Designing an antibody Fv against a helix-turn-helix domain from Clostridioides

Target: MKLSKLKELREQKGYTQQTLSTKMGMSIRAYAYKENGQRDFTVEELEQILYYLDINANELLEPHRKID

Starting Fv, numbered sequentially along each chain: VH: QVQLQESGPGLVAPSQSLSITCTVSGFGVFIQPINWVRQPPGKGLEWLGMIGLFGSTSYNSALKSRLSISKDNSKSQVFLKMNSLHTDDTARYYCARIKPISERYWGQGTTLTVSS VL: DIVLTQSPASLSASVGETVTITCRASGNISDELAWYQQKQGKSPQLLVYYNSSLSDGVPSRFSGSGSGTQYSLKINSLQPDDFGSYYCQHNDFYFLTFGGGTKLEIK

Computed backbone of the complex, before any changes:
């Protein structure tokens, strides 16, 4: 997960951490922890992030991830 | 661009199972989130369930025990399965991509008749 | 789960009239409401998303408004092509719901 890219894209879409965390059913504290790199997002949380930001998964996935 | 097309059996007997396929195009490697919706003749739209980018699912609570949604990214297909069919399940069945803020994409739908 | 209550269920009007359809949500949906038009035998077509944003190609005589739990679709100067069914719709990632629909018929 490209966490600096996530922050950039969230802000470009006009979402605060509060707005996005509320849409995801997360507390803002839990979201902030994960966006700041203190904890990993789950697969289900990643699905929601990609949905709400309306972005391709490759924009957030690490470049070293091989997809043959 | 993005296109969705439903295909199904057309006519099925009560108590049998339905399987409908949504063939999608215009997505990348992973099929984007897809919702299933049905419409009985002369009636309103009813949401059935969804499948997410990585395979999470959610279902209409009234129908959950009879529904299963799955997909095969390699075939660009999403599947709706419904068990224990009743005549009340007669409807037009749609797959749709519903984006959070902007455009919606709908297939043309396929008609299912549940009759003896 | 959010329930959408749409009214009226049916409406008769003449070409040139202005009509309003309402949609009430069981909880605050924060402008996350869409409106569809559906012609008989066709798939639903998006008119309005995010409460008040017109989908591409939709005439400006359609407008969405409201906030919180109360929303409306207004159609000014009805045209023959506007007769059909209208649905409001709300969703989050996991769940989606429609209003019961409004059938708009020519008087």
């Amino acid at each position: 997960m490209k966490l600096s890219k996530l922050k950039e894209l969230r802000e470009q879409k006009g979402y605060t951490q509060q707005t996005l965390s509320t849409k995801m059913g997360m507390s803002i504290r839990a979201y902030a922890y994960k966006e700041n790199g203190q904890r990993d997002f789950t697969v289900e949380e990643l699905e929601q992030i990609l949905y709400y930001l309306d972005i391709n998964a490759n924009e957030l996935l690490e470049p070293h991830r091989k997809i043959d | 661009q993005v296109q969705l097309q439903e295909s199904g059996p057309g006519l099925v007997a009560p108590s049998q199972s339905l399987s409908i396929t949504c063939t999608v195009s215009g997505f990348g490697v992973f099929i984007q989130p897809i919702n299933w919706v049905r419409q009985p003749p002369g009636k309103g739209l009813e949401w059935l369930g969804m499948i997410g980018l990585f395979g999470s699912t959610s279902y209409n609570s009234a129908l959950k025990s009879r529904l299963s949604i799955s997909k095969d990214n390699s075939k660009s297909q999403v599947f709706l399965k419904m068990n224990s069919l009743h005549t009340d399940d007669t409807a037009r069945y749609y797959c749709a991509r519903i984006k959070p803020i902007s455009e919606r994409y709908w297939g043309q739908g396929t008609t299912l008749t549940v009759s003896s | 789960d959010i329930v959408l209550t749409q009214s009226p269920a049916s409406l008769s009007a003449s070409v040139g009239e202005t009509v309003t359809i309402t949609c009430r949500a069981s909880g605050n949906i924060s402008d996350e409401l869409a409106w569809y038009q559906q012609k008989q035998g066709k798939s639903p077509q998006l008119l309005v998303y995010y409460n008040s944003s017109l989908s591409d190609g939709v005439p400006s005589r359609f407008s969405g408004s409201g906030s919180g739990t109360q929303y409306s679709l207004k159609i000014n100067s009805l045209q023959p092509d506007d007769f059909g069914s209208y649905y409001c719709q709300h969703n989050d990632f996991y769940f989606l719901t429609f209003g019961g629909g409004t059938k708009l018929e020519i008087k």

All structures and binding effects here come from calculation rather than measurement.

Round 1. What happens on changing heavy-chain phenylalanine 54 to lysine and light-chain aspartate 92 to phenylalanine? Prediction: The pair is strongly disfavored by the calculation. Phe54, in CDR-H2, originally lies against the target's Val43, Leu46, Glu47 and Leu50, while Asp92, in CDR-L3, only grazes its tyrosines 51 and 52. The variant has no reliable pose. Lysine probably suits that largely hydrophobic patch poorly, but either mutation could be responsible.

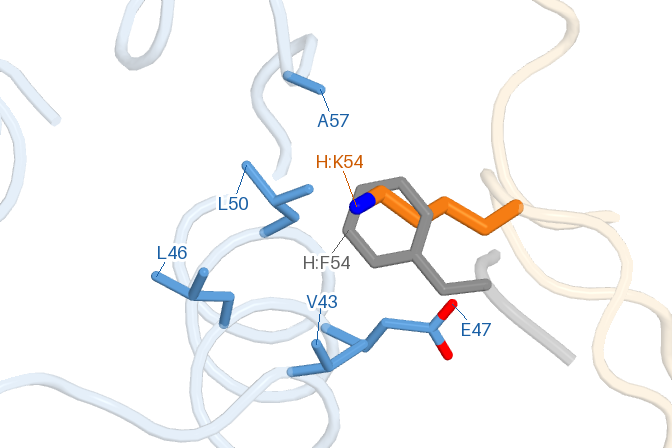
Heavy-chain phenylalanine 54 to lysine near the target's Val43, Leu46, Glu47 and Leu50, with the old side chain gray, the new orange and the target blue. These views use one predicted model apiece and draw its polar contacts as dashes; the text follows the consensus of the predictions, so the two can differ.

Round 2. How does heavy-chain isoleucine 101 to threonine fare in CDR-H3? Prediction: It outperforms the starting design in silico and becomes the baseline. Ile101 has no stable target contact, whereas Thr101 brushes the target's Lys13 and Asp54. A small polar residue may suit these charged neighbors, though such faint contacts explain little.

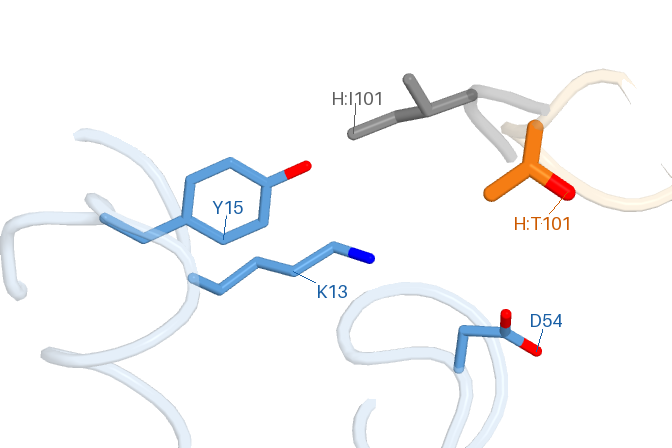
Heavy-chain isoleucine 101 to threonine, with the target's Lys13, Tyr15 and Asp54.

Round 3. Next door, what does heavy-chain proline 100 to aspartate do? Prediction: It is predicted to diminish binding and is dropped. Pro100 rests against the target's Tyr51, but aspartate scarcely reaches Tyr51 or Tyr52. A carboxylate is probably a poor substitute for nonpolar surface beside these rings.

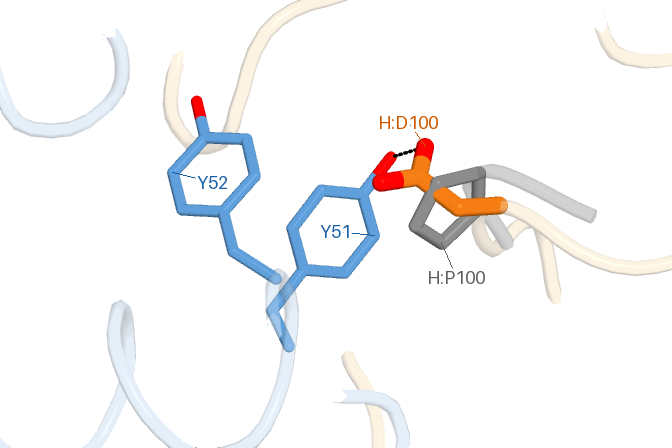
Heavy-chain proline 100 to aspartate, with the target's Tyr51 and Tyr52.

Round 4. What about heavy-chain glutamine 32 to arginine, in CDR-H1? Prediction: Predicted affinity is lower, so glutamine stays. Gln32 only skims the target's Asn56; arginine hydrogen-bonds to it and forms a salt bridge with the target's Asp68. However, heavy-chain Gly55 loses its backbone hydrogen bond to the target's Glu47, which may outweigh these gains.

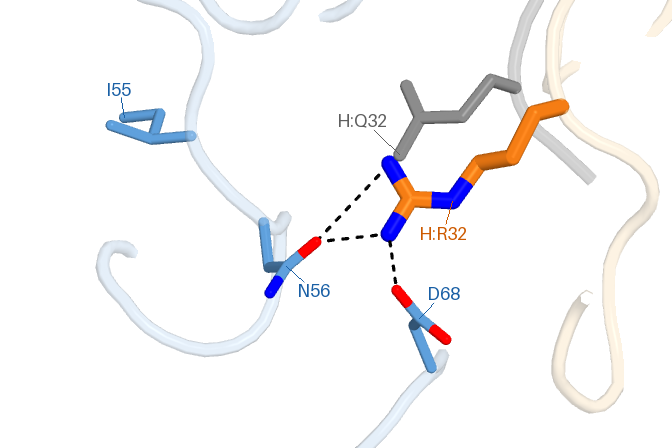
Heavy-chain glutamine 32 to arginine, with the target's Ile55, Asn56 and Asp68.

Round 5. What follows from heavy-chain serine 56 to alanine, in CDR-H2? Prediction: The variant underperforms in silico and is set aside. Serine hydrogen-bonds to the target's Glu47; alanine, lacking the hydroxyl, sits against Glu44 instead. Heavy-chain Gly55 also loses its bond to Glu47, and Phe54 leaves the target's Leu50, suggesting that serine helps seat the whole loop.

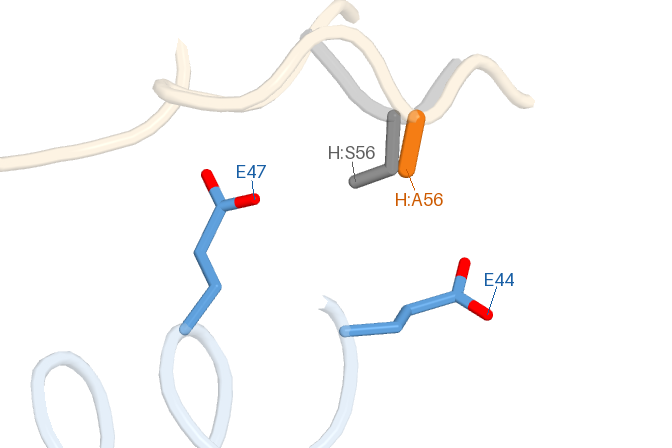
Heavy-chain serine 56 to alanine, with the target's Glu44 and Glu47.

Round 6. Does heavy-chain glutamate 103 to aspartate matter in CDR-H3? Prediction: Computed binding is about the same, and the baseline stands. Glu103 lies near the like-charged Asp54 of the target, while the shorter aspartate makes no lasting contact. Any repulsion relieved appears minor.

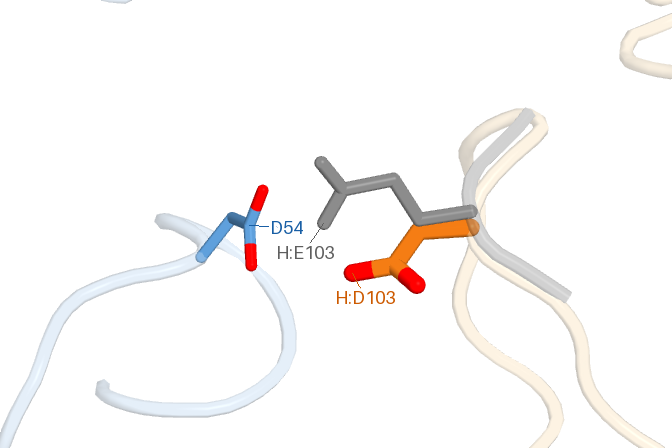
Heavy-chain glutamate 103 to aspartate, with the target's Asp54.

Round 7. How do heavy-chain glutamine 32 to tyrosine, proline 100 to valine and threonine 101 to histidine behave together? Prediction: The combination is predicted to bind far worse and is discarded. The original residues lie by the target's Asn56, Tyr51 and Asp54, respectively. Without a dependable pose for the variant, contacts cannot identify the cause.

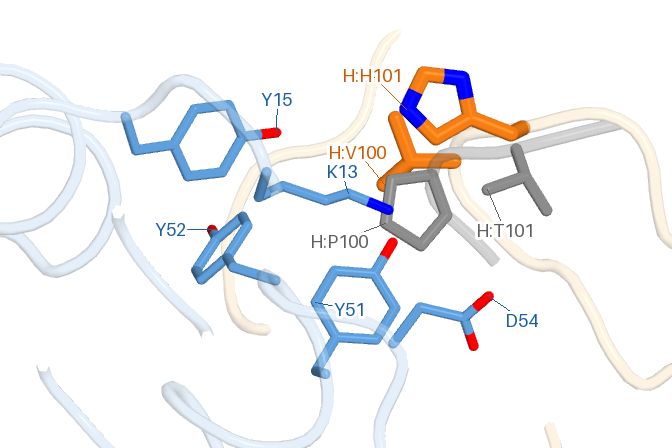
Heavy-chain threonine 101 to histidine and proline 100 to valine, laid onto the earlier pose near the target's Tyr51, Tyr52 and Asp54.

Round 8. What does heavy-chain proline 100 to valine do alone? Prediction: It is predicted to boost binding and joins the baseline. Proline packs against the target's Tyr51, while valine engages both Tyr51 and Tyr52. Its branched nonpolar side chain seems to cover the rings better. Valine alone therefore does not explain round 7.

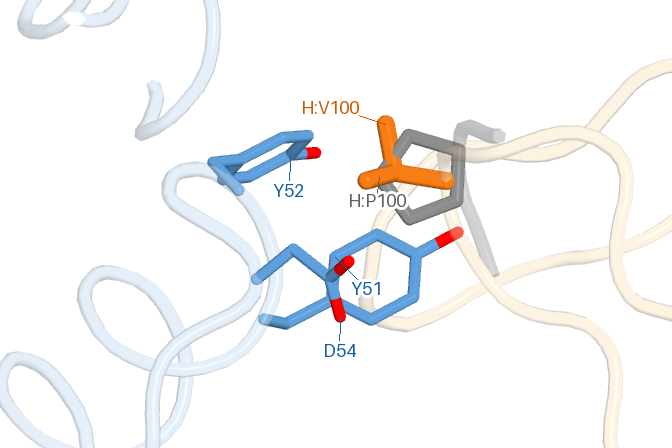
Heavy-chain proline 100 to valine, with the target's Tyr51, Tyr52 and Asp54.

Round 9. What comes of heavy-chain phenylalanine 30 to serine, serine 56 to glutamine and valine 100 to isoleucine? Prediction: Predicted affinity is much lower, and none is kept. In the baseline, Phe30 leans on the target's Asn56, Ser56 bonds to Glu47, and Val100 covers the tyrosines. Three contact points change at once and no trustworthy pose emerges, so their effects cannot be separated.

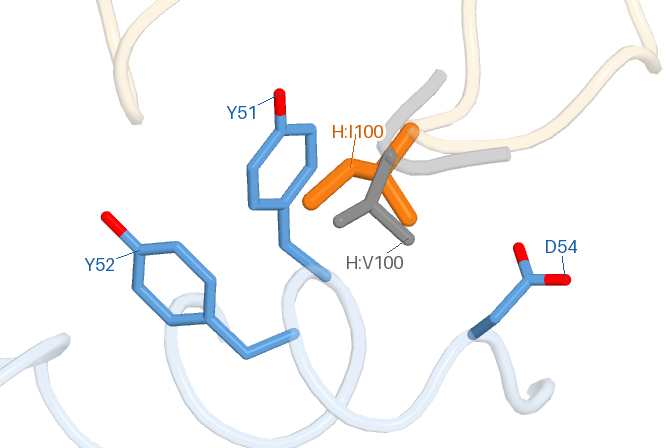
Heavy-chain valine 100 to isoleucine, with the target's Tyr51, Tyr52 and Asp54.

Round 10. How does the interface respond to light-chain aspartate 92 to proline? Prediction: The calculation strongly disfavors it, so aspartate remains. Both residues only graze the target's Tyr52, with proline also brushing Tyr51. Light-chain Asn91 gains a backbone hydrogen bond to Tyr51, but heavy-chain Gly55 and Ser56 lose theirs to the target's Glu47. Proline's constrained backbone may reshape CDR-L3 and shift the whole Fv.

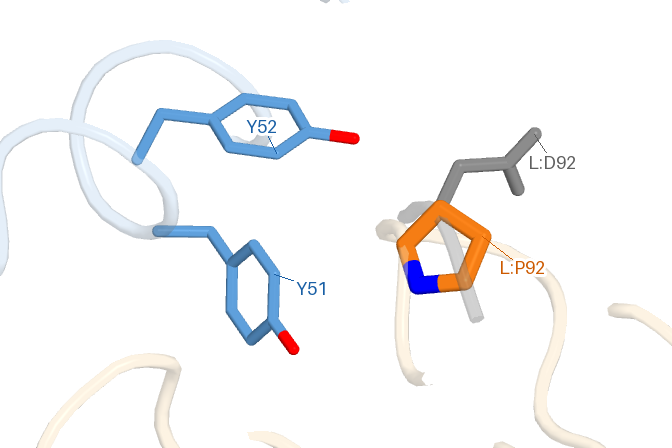
Light-chain aspartate 92 to proline, with the target's Tyr51 and Tyr52.

Round 11. What is the effect of heavy-chain isoleucine 31 to asparagine with glutamate 103 to proline? Prediction: The pair is favored by the calculation and becomes the baseline. Unlike isoleucine, Asn31 settles against the target's Asn56, and heavy-chain Gln32 now meets the target's Tyr51 and hydrogen-bonds to Asp54. Pro103 removes a negative charge near Asp54 without making a steady contact. Round 6 hints that charge relief matters little, but neither mutation is isolated.

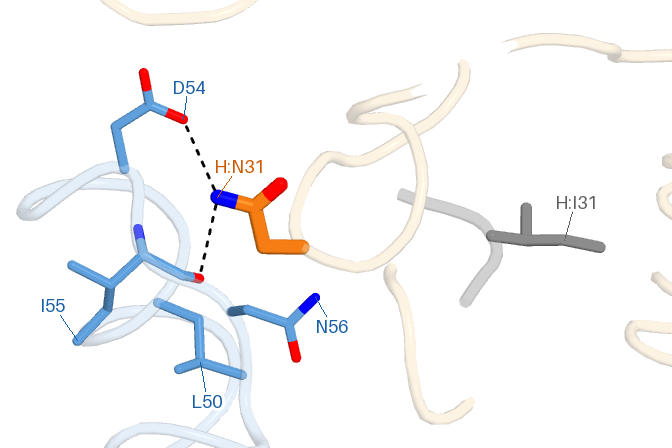
Heavy-chain isoleucine 31 to asparagine near the target's Asp54, Ile55 and Asn56, with the old binder laid onto the new pose.

Round 12. What about heavy-chain asparagine 31 to leucine, leucine 53 to valine and valine 100 to methionine? Prediction: The trio underperforms badly in silico, leaving the baseline unchanged. Leu31 extends from the target's Asn56 to Ala57 and Asn58, Val53 keeps a backbone bond to Glu47 and adds Leu50, and Met100 trades Tyr52 for Asp54. Meanwhile, heavy-chain Gln32 and Pro33 lose contact with the target's Tyr51, and Gln32 with Asp54. The new contacts apparently fail to compensate.

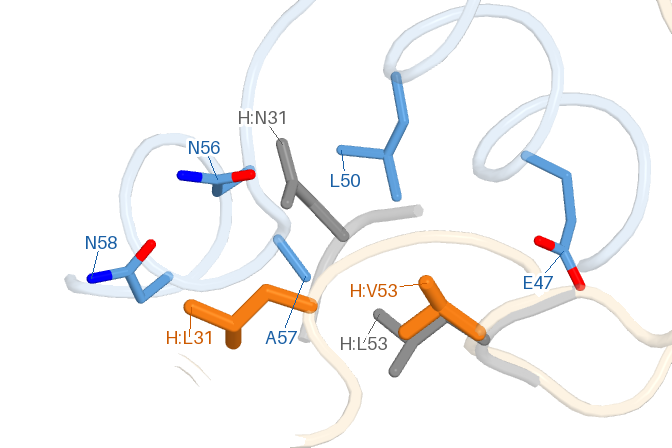
Heavy-chain asparagine 31 to leucine and leucine 53 to valine near the target's Glu47, Leu50 and Asn56, with the old binder laid onto the new pose.

Round 13. How do heavy-chain glutamine 32 to phenylalanine and light-chain serine 30 to leucine fare? Prediction: They are predicted to diminish binding sharply and are not adopted. Phe32 gives up glutamine's contacts with the target's Tyr51 and Asp54 and merely skims Asn56. Leu30, in CDR-L1, brushes the target's Lys23, where serine had no stable contact. Heavy-chain Gly55 and Ser56 again lose their backbone bonds to the target's Glu47, a plausible contributor.

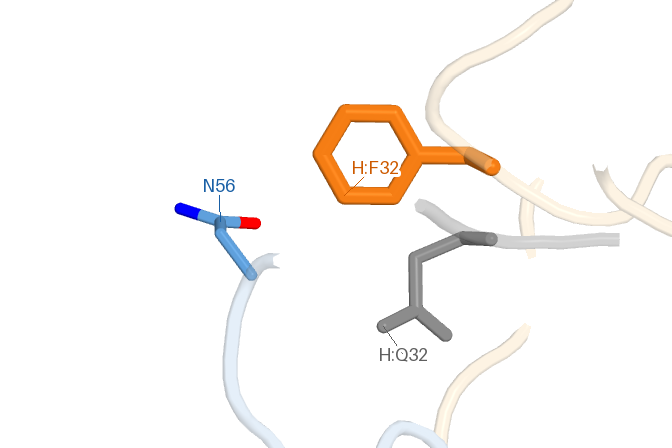
Heavy-chain glutamine 32 to phenylalanine near the target's Asn56, with the old binder laid onto the new pose.

Round 14. What results from light-chain glutamate 32 to tryptophan, asparagine 91 to phenylalanine and tyrosine 94 to glutamine? Prediction: Predicted affinity is far lower, so the baseline holds. Glu32 normally forms a salt bridge with the target's Lys23, Asn91 hydrogen-bonds to Tyr51, and Tyr94 lightly touches Glu44 and Gln48. The variant yields no credible pose. Replacing two polar partners with bulky rings may be responsible.

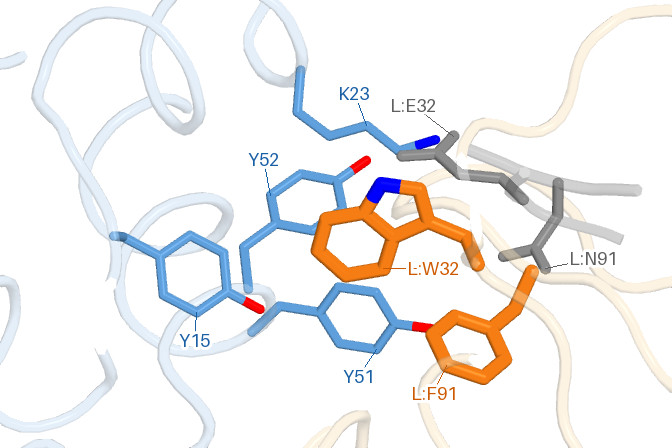
Light-chain glutamate 32 to tryptophan and asparagine 91 to phenylalanine, with the target's Lys23, Tyr51 and Tyr52.

Round 15. What happens with heavy-chain glycine 52 to alanine, plus light-chain serine 30 to leucine and leucine 96 to glutamine? Prediction: This variant is predicted to bind better, and all three are kept. Ala52 packs against the target's Glu47, which glycine barely reached. Gln96 hydrogen-bonds to the target's Tyr51, where leucine made no steady contact; light-chain position 30 has none before or after. Heavy-chain Thr101 and light-chain Tyr94 gain hydrogen bonds to the target's Asp54 and Glu44, respectively, while heavy-chain Gln32 loses Tyr51 and Asp54. No single mutation can take the credit.

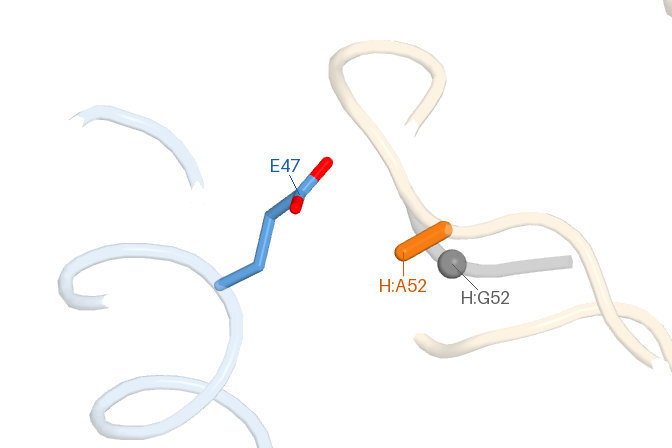
Heavy-chain glycine 52 to alanine, with the target's Glu47.

The best design combines rounds 2, 8, 11 and 15 and is predicted to bind far better than the start: VH: QVQLQESGPGLVAPSQSLSITCTVSGFGVFNQPINWVRQPPGKGLEWLGMIALFGSTSYNSALKSRLSISKDNSKSQVFLKMNSLHTDDTARYYCARIKVTSPRYWGQGTTLTVSS VL: DIVLTQSPASLSASVGETVTITCRASGNILDELAWYQQKQGKSPQLLVYYNSSLSDGVPSRFSGSGSGTQYSLKINSLQPDDFGSYYCQHNDFYFQTFGGGTKLEIK

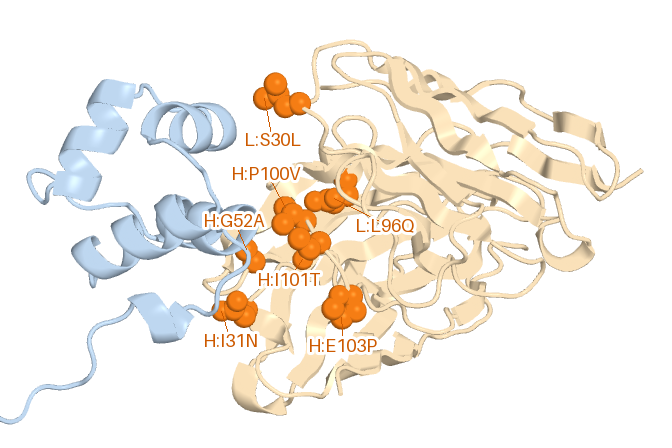
The final complex, with the target pale blue, the binder pale orange and side chains that differ from the start as orange spheres.

The predictions favor an interface built around the target's Glu47 and Tyr51. Glu47 takes hydrogen bonds from the backbone of heavy-chain residues 53 to 55 and from Ser56, while heavy-chain Phe54 covers the target's hydrophobic Val43 and Leu46. Tyr51 suits nonpolar neighbors, namely heavy-chain Pro33 and Val100 and light-chain Phe93, plus a polar partner, light-chain Gln96.

Around this core, the favored design uses polar and charged residues: heavy-chain Lys99 and Thr101 at the target's Asp54, heavy-chain Asn31 by its Asn56, light-chain Glu32 at its Lys23, and light-chain Tyr94 at its Glu44.

The calculations argue against aspartate at heavy-chain 100, alanine at heavy-chain 56 and proline at light-chain 92. Every larger residue tried at heavy-chain 32 is also disfavored, though only arginine is tested alone. Be wary of gaining peripheral contacts at the expense of the backbone hydrogen bonds to the target's Glu47.